Nanobody variants against the bacterial ribonuclease VapC

The target is VapC: MPWLLDTNVLSELRRPRPDPRVIAFVSSCPLDELYVSTVVFAEIRFGIALVQDAALRADLNAWLENTIRPMFTGRVLDMTEDVMLRWRLLIEEGRKVGRTYSQPDLMIAATAHEHNLTLVTRNVRDFAELGLTLLNPWQ

The starting nanobody, numbered sequentially along its chain, is: QLQLVESGGGLVQAGGSMRLSCAASGTISRAVVGWHRQAPGKQRELVAKIGESRIYYDDSVKGRFTISRDNTKNTVYLQMNSLKVEDTAVYYCAAYVLSGGFTTYWGQGTQVTVSS

Backbone model:
């Protein structure tokens, strides 16, 4: 089953000592079954742009350009018209039940829906009631 | 540390063929292995990559290049057919692995020159 990685999974794997449970989960997957969305890349780029330390910012950009982008080429999922329609429907479903989700979360959720992917995230509660298959590798 | 050594580059006439090899110092069966190229004055670009179950080709090489892997030899190949002058570049092998995090190992590069 292909896996869609949330931003927090990629961020964890960049840390000097990543949580061993996250390492174990990702190691159990064929690396070419791991997907990311363009929303996740945008969140990473935004976070890097906020880093004040120029040397750290350069290190993070090198990691993104030399490791992450090449690893995921062909497995970065775009906000296509169908994904955008799914995203809009998820907004309406939330409105009907009085639940507010963040827009990046809804875009990631729409991507997982349209591609029938399991969403891998630390924040399973943030995606609750969206009809997704969720996995928290920290547990 | 995984070491990668490219070989097979050289000079070839347009329309010709060439096969590049990337020999790894250890097991690459769980790795994603890719070929990148860098033409003079241009940024390095991914050409093709191979994982456990999936293969990727850049649109510029689809139908002309074939990537393959022999796990018993820890080697990845790039068969390049119908070569064009614009394929001229230094070709680099890269292995993408999980080793305490996502890690990339790079080879030294091999020159491919396509003459008209």
């Amino acid at each position: 089953m292909p896996w869609l990685l949330d931003t927090n999974v990629l961020s964890e794997l960049r840390r000097p000592r990543p949580d061993p449970r996250v390492i174990a989960f990702v190691s159990s997957c064929p690396l070419d079954e791991l997907y990311v969305s363009t929303v996740v890349f945008a969140e990473i780029r935004f976070g890097i742009a906020l880093v004040q330390d120029a040397a750290l910012r350069a290190d993070l950009n090198a990691w993104l350009e030399n490791t992450i982008r090449p690893m995921f080429t062909g497995r970065v999922l775009d906000m296509t018209e169908d994904v955008m329609l799914r995203w809009r429907l998820l907004i309406e479903e939330g409105r009907k039940v009085g639940r507010t989700y963040s827009q990046p979360d809804l875009m990631i959720a729409a991507t997982a829906h349209e591609h029938n992917l399991t969403l891998v995230t630390r924040n399973v509660r943030d995606f609750a009631e969206l009809g997704l298959t969720l996995l928290n590798p920290w547990q | 540390q995984l070491q990668l050594v490219e070989s097979g580059g050289g000079l070839v006439q347009a329309g010709g063929s060439m096969r590049l090899s990337c020999a790894a110092s250890g097991t690459i069966s769980r790795a994603v292995v890719g070929w990148h190229r860098q033409a003079p004055g241009k940024q390095r670009e991914l050409v093709a990559k191979i994982g456990e179950s999936r293969i990727y080709y850049d649109d510029s090489v689809k139908g002309r290049f074939t990537i393959s892997r022999d796990n018993t030899k820890n080697t990845v190949y790039l068969q390049m057919n119908s070569l064009k002058v614009e394929d001229t570049a230094v070709y680099y092998c890269a292995a993408y692995v999980l080793s305490g995090g996502f890690t990339t190992y790079w080879g030294q590069g091999t020159q491919v020159t396509v003459s008209s």

All structures and outcomes described here are computed predictions, plausible but unverified by measurement.

Should the binder carry serine in place of Arg30, in CDR1, predicted recognition of the target deteriorates sharply. The arginine hydrogen-bonds to the backbone of target Ser27 and Cys29, which serine is probably too short to reach. The variant has no reliable placement, and the starting design remains the parent sequence.

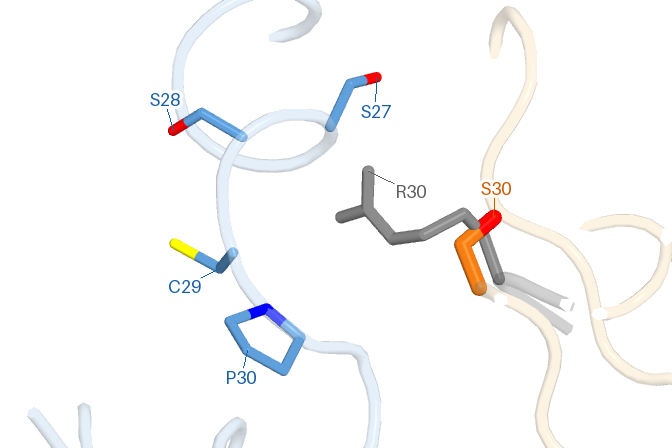
Serine (orange) in place of binder Arg30 (gray), with target Ser27, Ser28, Cys29 and Pro30 (blue). The close-ups each come from a single predicted structure, whose polar contacts are dashed; the description keeps to bonds found in a majority of the models.

Valine in place of Lys49, in CDR2, greatly reduces predicted affinity. Despite the like charge of target Arg75 nearby, the lysine donates hydrogen bonds to the backbone of target Pro70, Met71 and Thr73. Valine's side chain cannot, which may be why no credible complex forms.

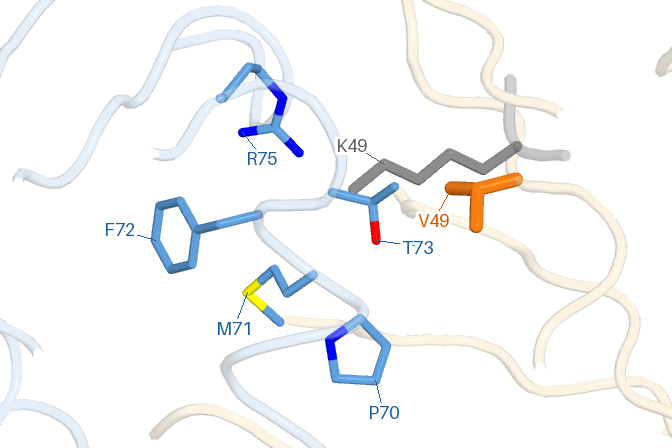
Valine in place of binder Lys49, with target Pro70, Met71, Thr73 and Arg75.

Assessed with tyrosine in place of Arg30, the binder is predicted to fall far short of the parent sequence. Its position on the target is again uncertain. Since both small and bulky replacements fare badly, arginine's flexible reach and charged tip probably matter more than size.

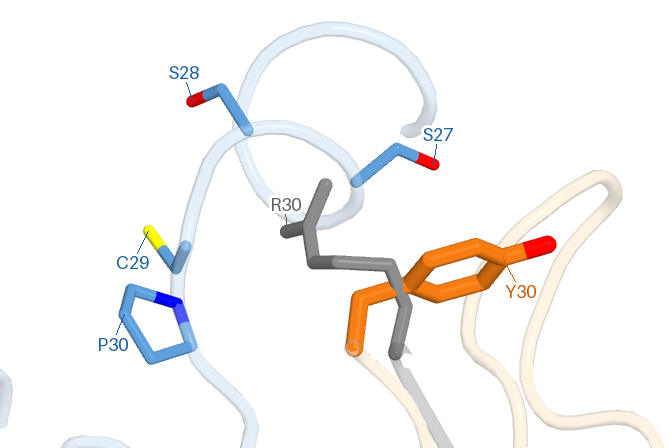
Tyrosine in place of binder Arg30, with target Ser27 through Pro30.

Isoleucine in place of Phe102, in CDR3, is expected to render the binder far more potent. Phenylalanine lies against a hydrophobic patch of target Leu13, Val26, Leu34, Ile68, Met71 and Phe72, while isoleucine touches Leu13, Thr67 and Met71. The narrower contact does not itself explain the gain, though a smaller side chain may seat more easily. The swap enters the parent sequence.

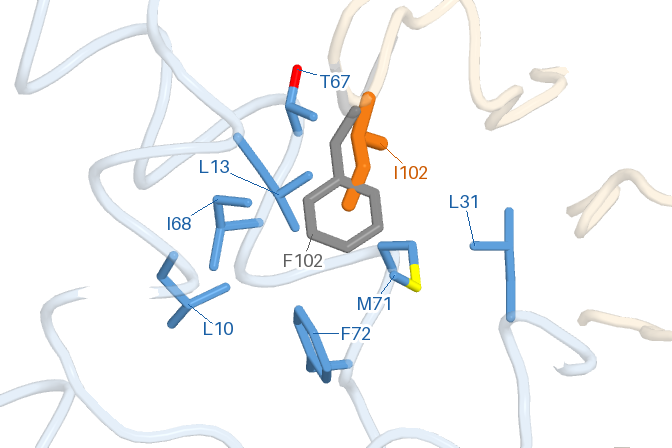
Isoleucine in place of binder Phe102, with target Leu13, Thr67, Ile68, Met71 and Phe72.

Should CDR2 carry asparagine in place of Gly51, modelled recognition becomes much worse. The glycine only grazes target Asp32, and the variant finds no dependable binding position. The loop may need glycine's small size or its unusual backbone freedom.

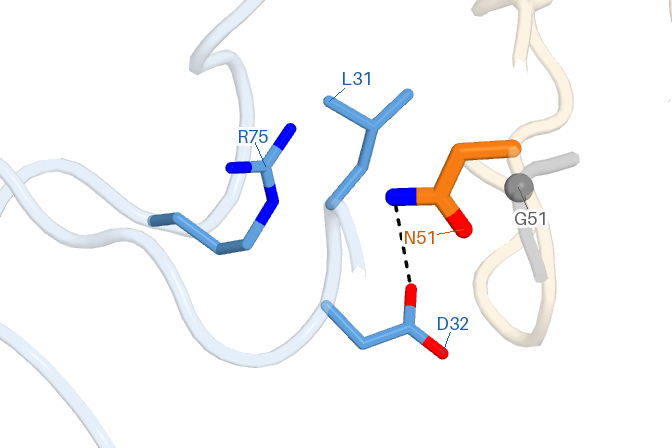
Asparagine in place of binder Gly51, with target Leu31, Asp32 and Arg75.

Asparagine in place of Ile102 reduces predicted affinity. Its contacts move from target Leu13, Thr67 and Met71 to Arg14 and Trp63, while binder Leu98 leaves target Val26 and Ser27 for Met71 and Phe72. A polar amide seems ill suited to the hydrophobic patch, and isoleucine stays.

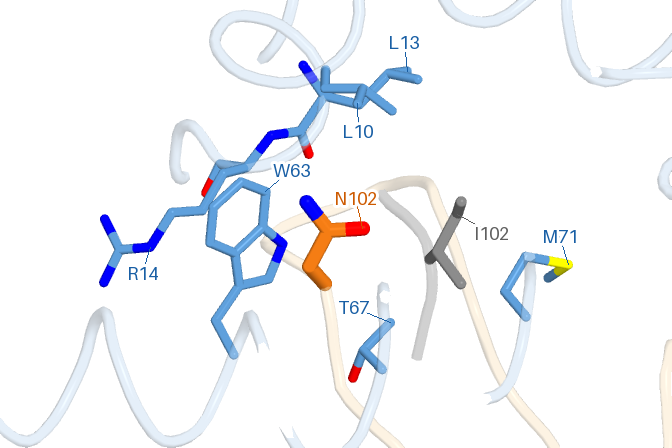
Asparagine in place of binder Ile102, with target Leu13, Arg14, Trp63, Thr67 and Met71.

With methionine in place of Arg54, in CDR2, the modelled binder underperforms the parent sequence by a wide margin. Arginine's side chain forms a salt bridge with target Glu33 and hydrogen-bonds to Tyr35 and the backbone of Asp32. Methionine, lacking a side-chain donor, keeps only the bond from its own backbone to Asp32. Binder Ser53 also loses its bond to target Glu33.

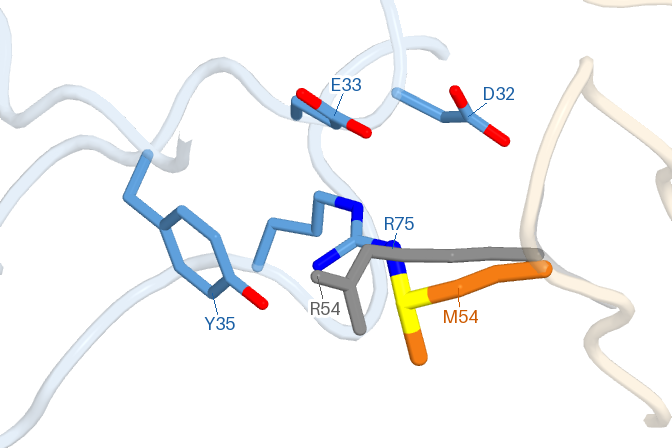
Methionine in place of binder Arg54, with target Asp32, Glu33 and Tyr35.

Isoleucine in place of Glu52, also in CDR2, is expected to leave the binder far less potent. The glutamate rests on target Pro30 and bonds through its own backbone to target Asp32. Isoleucine could in principle do both, so these contacts do not explain why it yields no trustworthy complex.

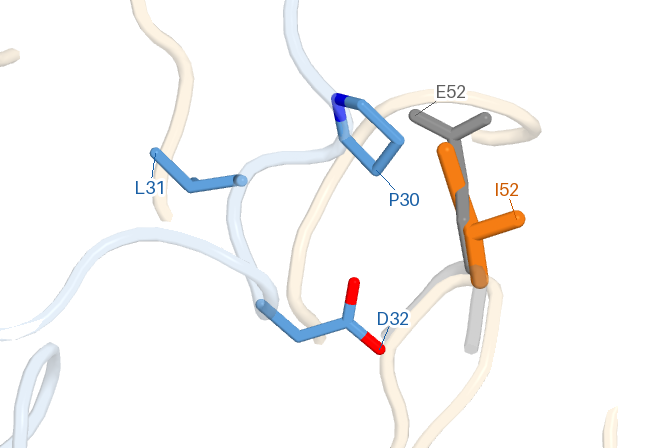
Isoleucine in place of binder Glu52, with target Pro30, Leu31 and Asp32.

Should the binder have asparagine in place of Arg54, predicted recognition continues essentially unaltered. Asparagine gives up target Glu33 and Tyr35 but retains arginine's contacts with Asp32, including the side-chain bond to its backbone. Binder Ser53 loses a bond to Asp32 but still holds Glu33. The salt bridge thus appears dispensable, although the parent sequence keeps arginine.

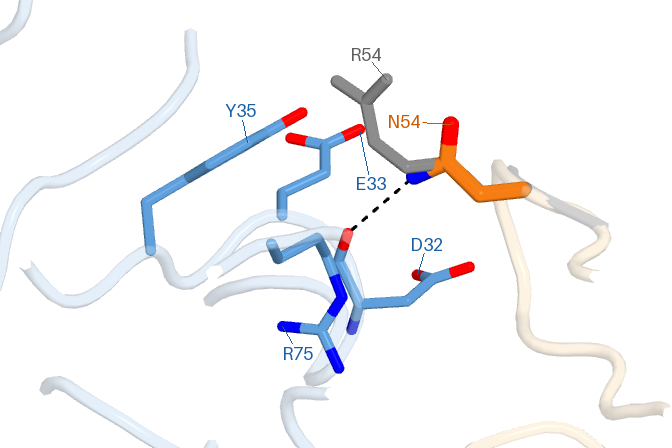
Asparagine in place of binder Arg54, with target Asp32, Glu33 and Tyr35.

Serine in place of Tyr56, in CDR2, lowers computed affinity steeply. The tyrosine covers target loop residues Thr73 and Gly74, whereas serine makes no lasting contact. Binder Lys49 and Arg54 lose packing too, suggesting that the broad ring also steadies its neighbours.

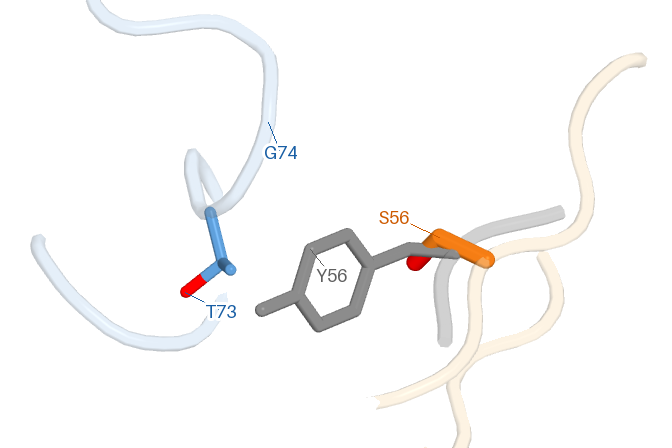
Serine in place of binder Tyr56, with target Thr73 and Gly74.

Assessed with asparagine in place of Tyr96, in CDR3, the binder is predicted to trail the parent sequence badly. Tyrosine spans target Thr67, Pro70 and Met71, but asparagine reaches only Met71, and binder His36 loses its contact with Pro70. New contacts elsewhere apparently cannot make up for a ring lying against this helix.

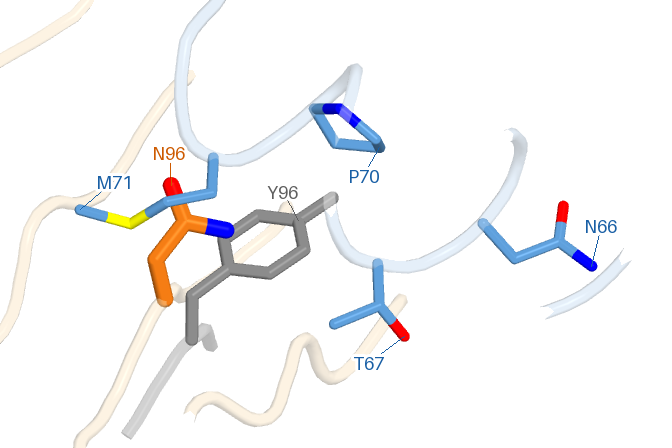
Asparagine in place of binder Tyr96, with target Thr67, Pro70 and Met71.

Glutamine in place of Leu98, in CDR3, is expected to leave the binder about equally potent. Both residues touch target Val26 and Ser27. Glutamine trades target Ile23 for Leu31 and adds a hydrogen bond to the Cys29 backbone, perhaps offsetting contacts lost in CDR2. Leucine is retained.

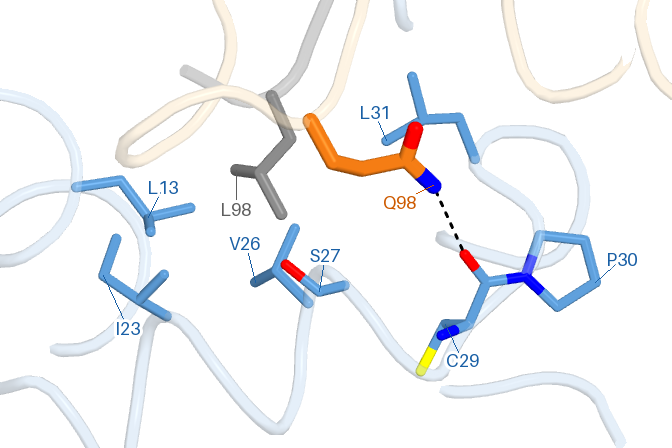
Glutamine in place of binder Leu98, with target Ile23, Val26, Ser27, Cys29 and Leu31.

Should CDR1 carry isoleucine in place of Val32, predicted recognition improves. Valine only brushes target Leu31 and Asp32, while isoleucine settles against both and reaches Met71. Its extra carbon probably fills a small gap, and this round's swap is carried forward.

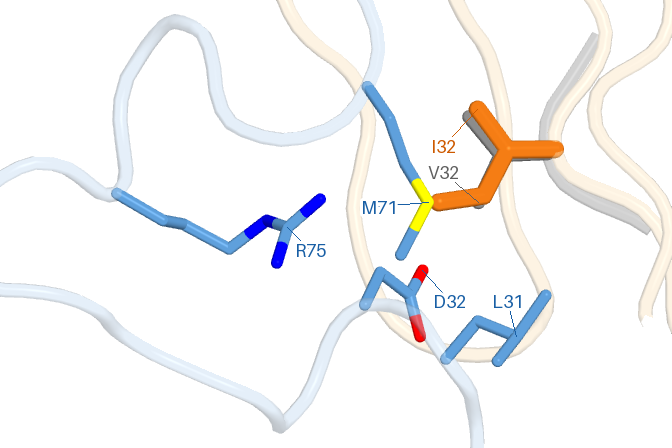
Isoleucine in place of binder Val32, with target Leu31, Asp32 and Met71.

Tyrosine in place of Arg54 greatly reduces modelled affinity. It gains packing and a hydrogen bond at target Gly74, but loses Glu33, Tyr35 and the bond to the Asp32 backbone. Binder Ser53 also stops bonding to target Glu33. Methionine shares these last two losses and asparagine avoids them, making them the likelier causes.

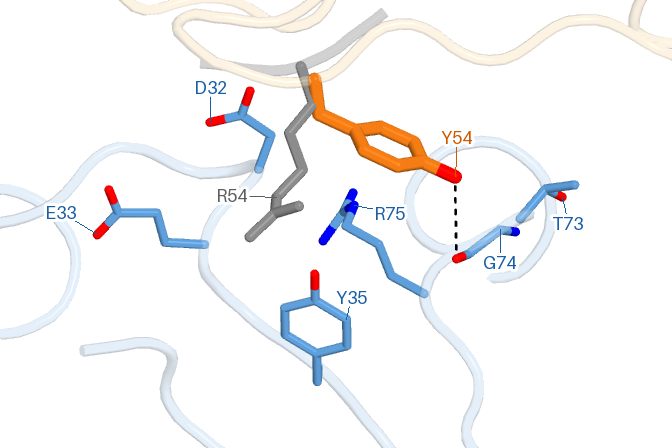
Tyrosine in place of binder Arg54, with target Asp32, Glu33, Tyr35 and Gly74.

With leucine in place of Ile102, the modelled binder performs like the parent sequence. Leucine keeps target Met71 and exchanges Thr67 for Leu13, with which it also shares a hydrogen bond between backbones. Either medium-sized aliphatic residue seems to suit the patch, and isoleucine remains.

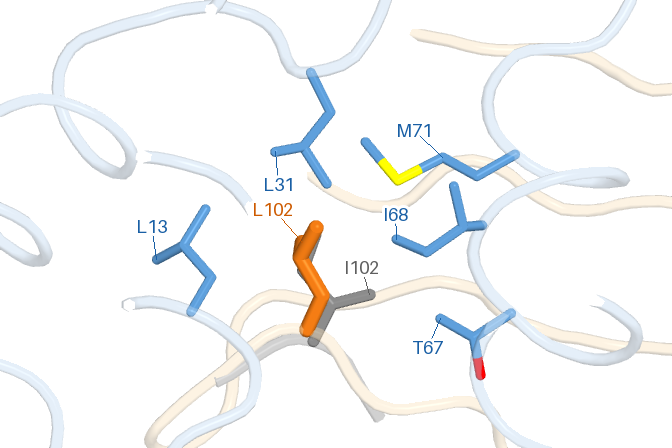
Leucine in place of binder Ile102, with target Leu13, Thr67 and Met71.

Serine in place of Thr104, in CDR3, is expected to make the binder more potent. Serine preserves the hydrogen bond to target Thr67 and now nestles against that residue. New hydrogen bonds join binder Arg44 to target Asn66 and the binder's Ile102 backbone to target Trp63. Removing a methyl group may allow a closer approach, and the swap is kept.

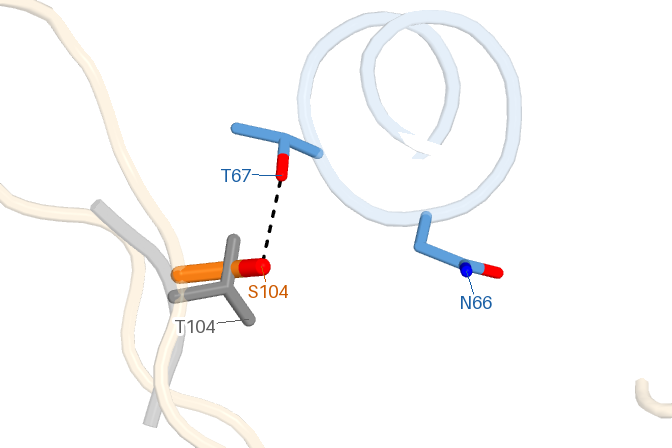
Serine in place of binder Thr104, with target Asn66 and Thr67.

The best design combines Ile32, Ile102 and Ser104. It is predicted to be far better than the start, with a confidently modelled interface.

Its sequence is: QLQLVESGGGLVQAGGSMRLSCAASGTISRAIVGWHRQAPGKQRELVAKIGESRIYYDDSVKGRFTISRDNTKNTVYLQMNSLKVEDTAVYYCAAYVLSGGITSYWGQGTQVTVSS

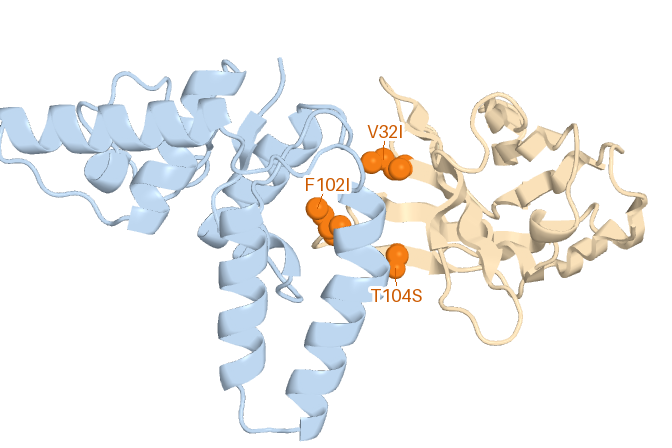
The final complex, with the target pale blue, the binder pale orange and binder Ile32, Ile102 and Ser104 as orange spheres.

The predictions favor a binder that hydrogen-bonds to this target's exposed backbone. That means keeping the long, positively charged Arg30 and Lys49, with arginine or asparagine at position 54 to bond to target Asp32 while binder Ser53 holds target Glu33. Binder Gly51 and Glu52 are best left alone, though each has been compared with only one alternative.

For packing, the predictions favor aromatic rings at binder positions 56 and 96, isoleucine at 32, and isoleucine or leucine at 102. Position 104 prefers serine's compact hydroxyl, while 98 accepts leucine or glutamine. They disfavor replacing Tyr56 or Tyr96 with small polar residues, putting phenylalanine or asparagine at 102, and giving up the bonds that positions 30, 49 and 54 make to the target's backbone.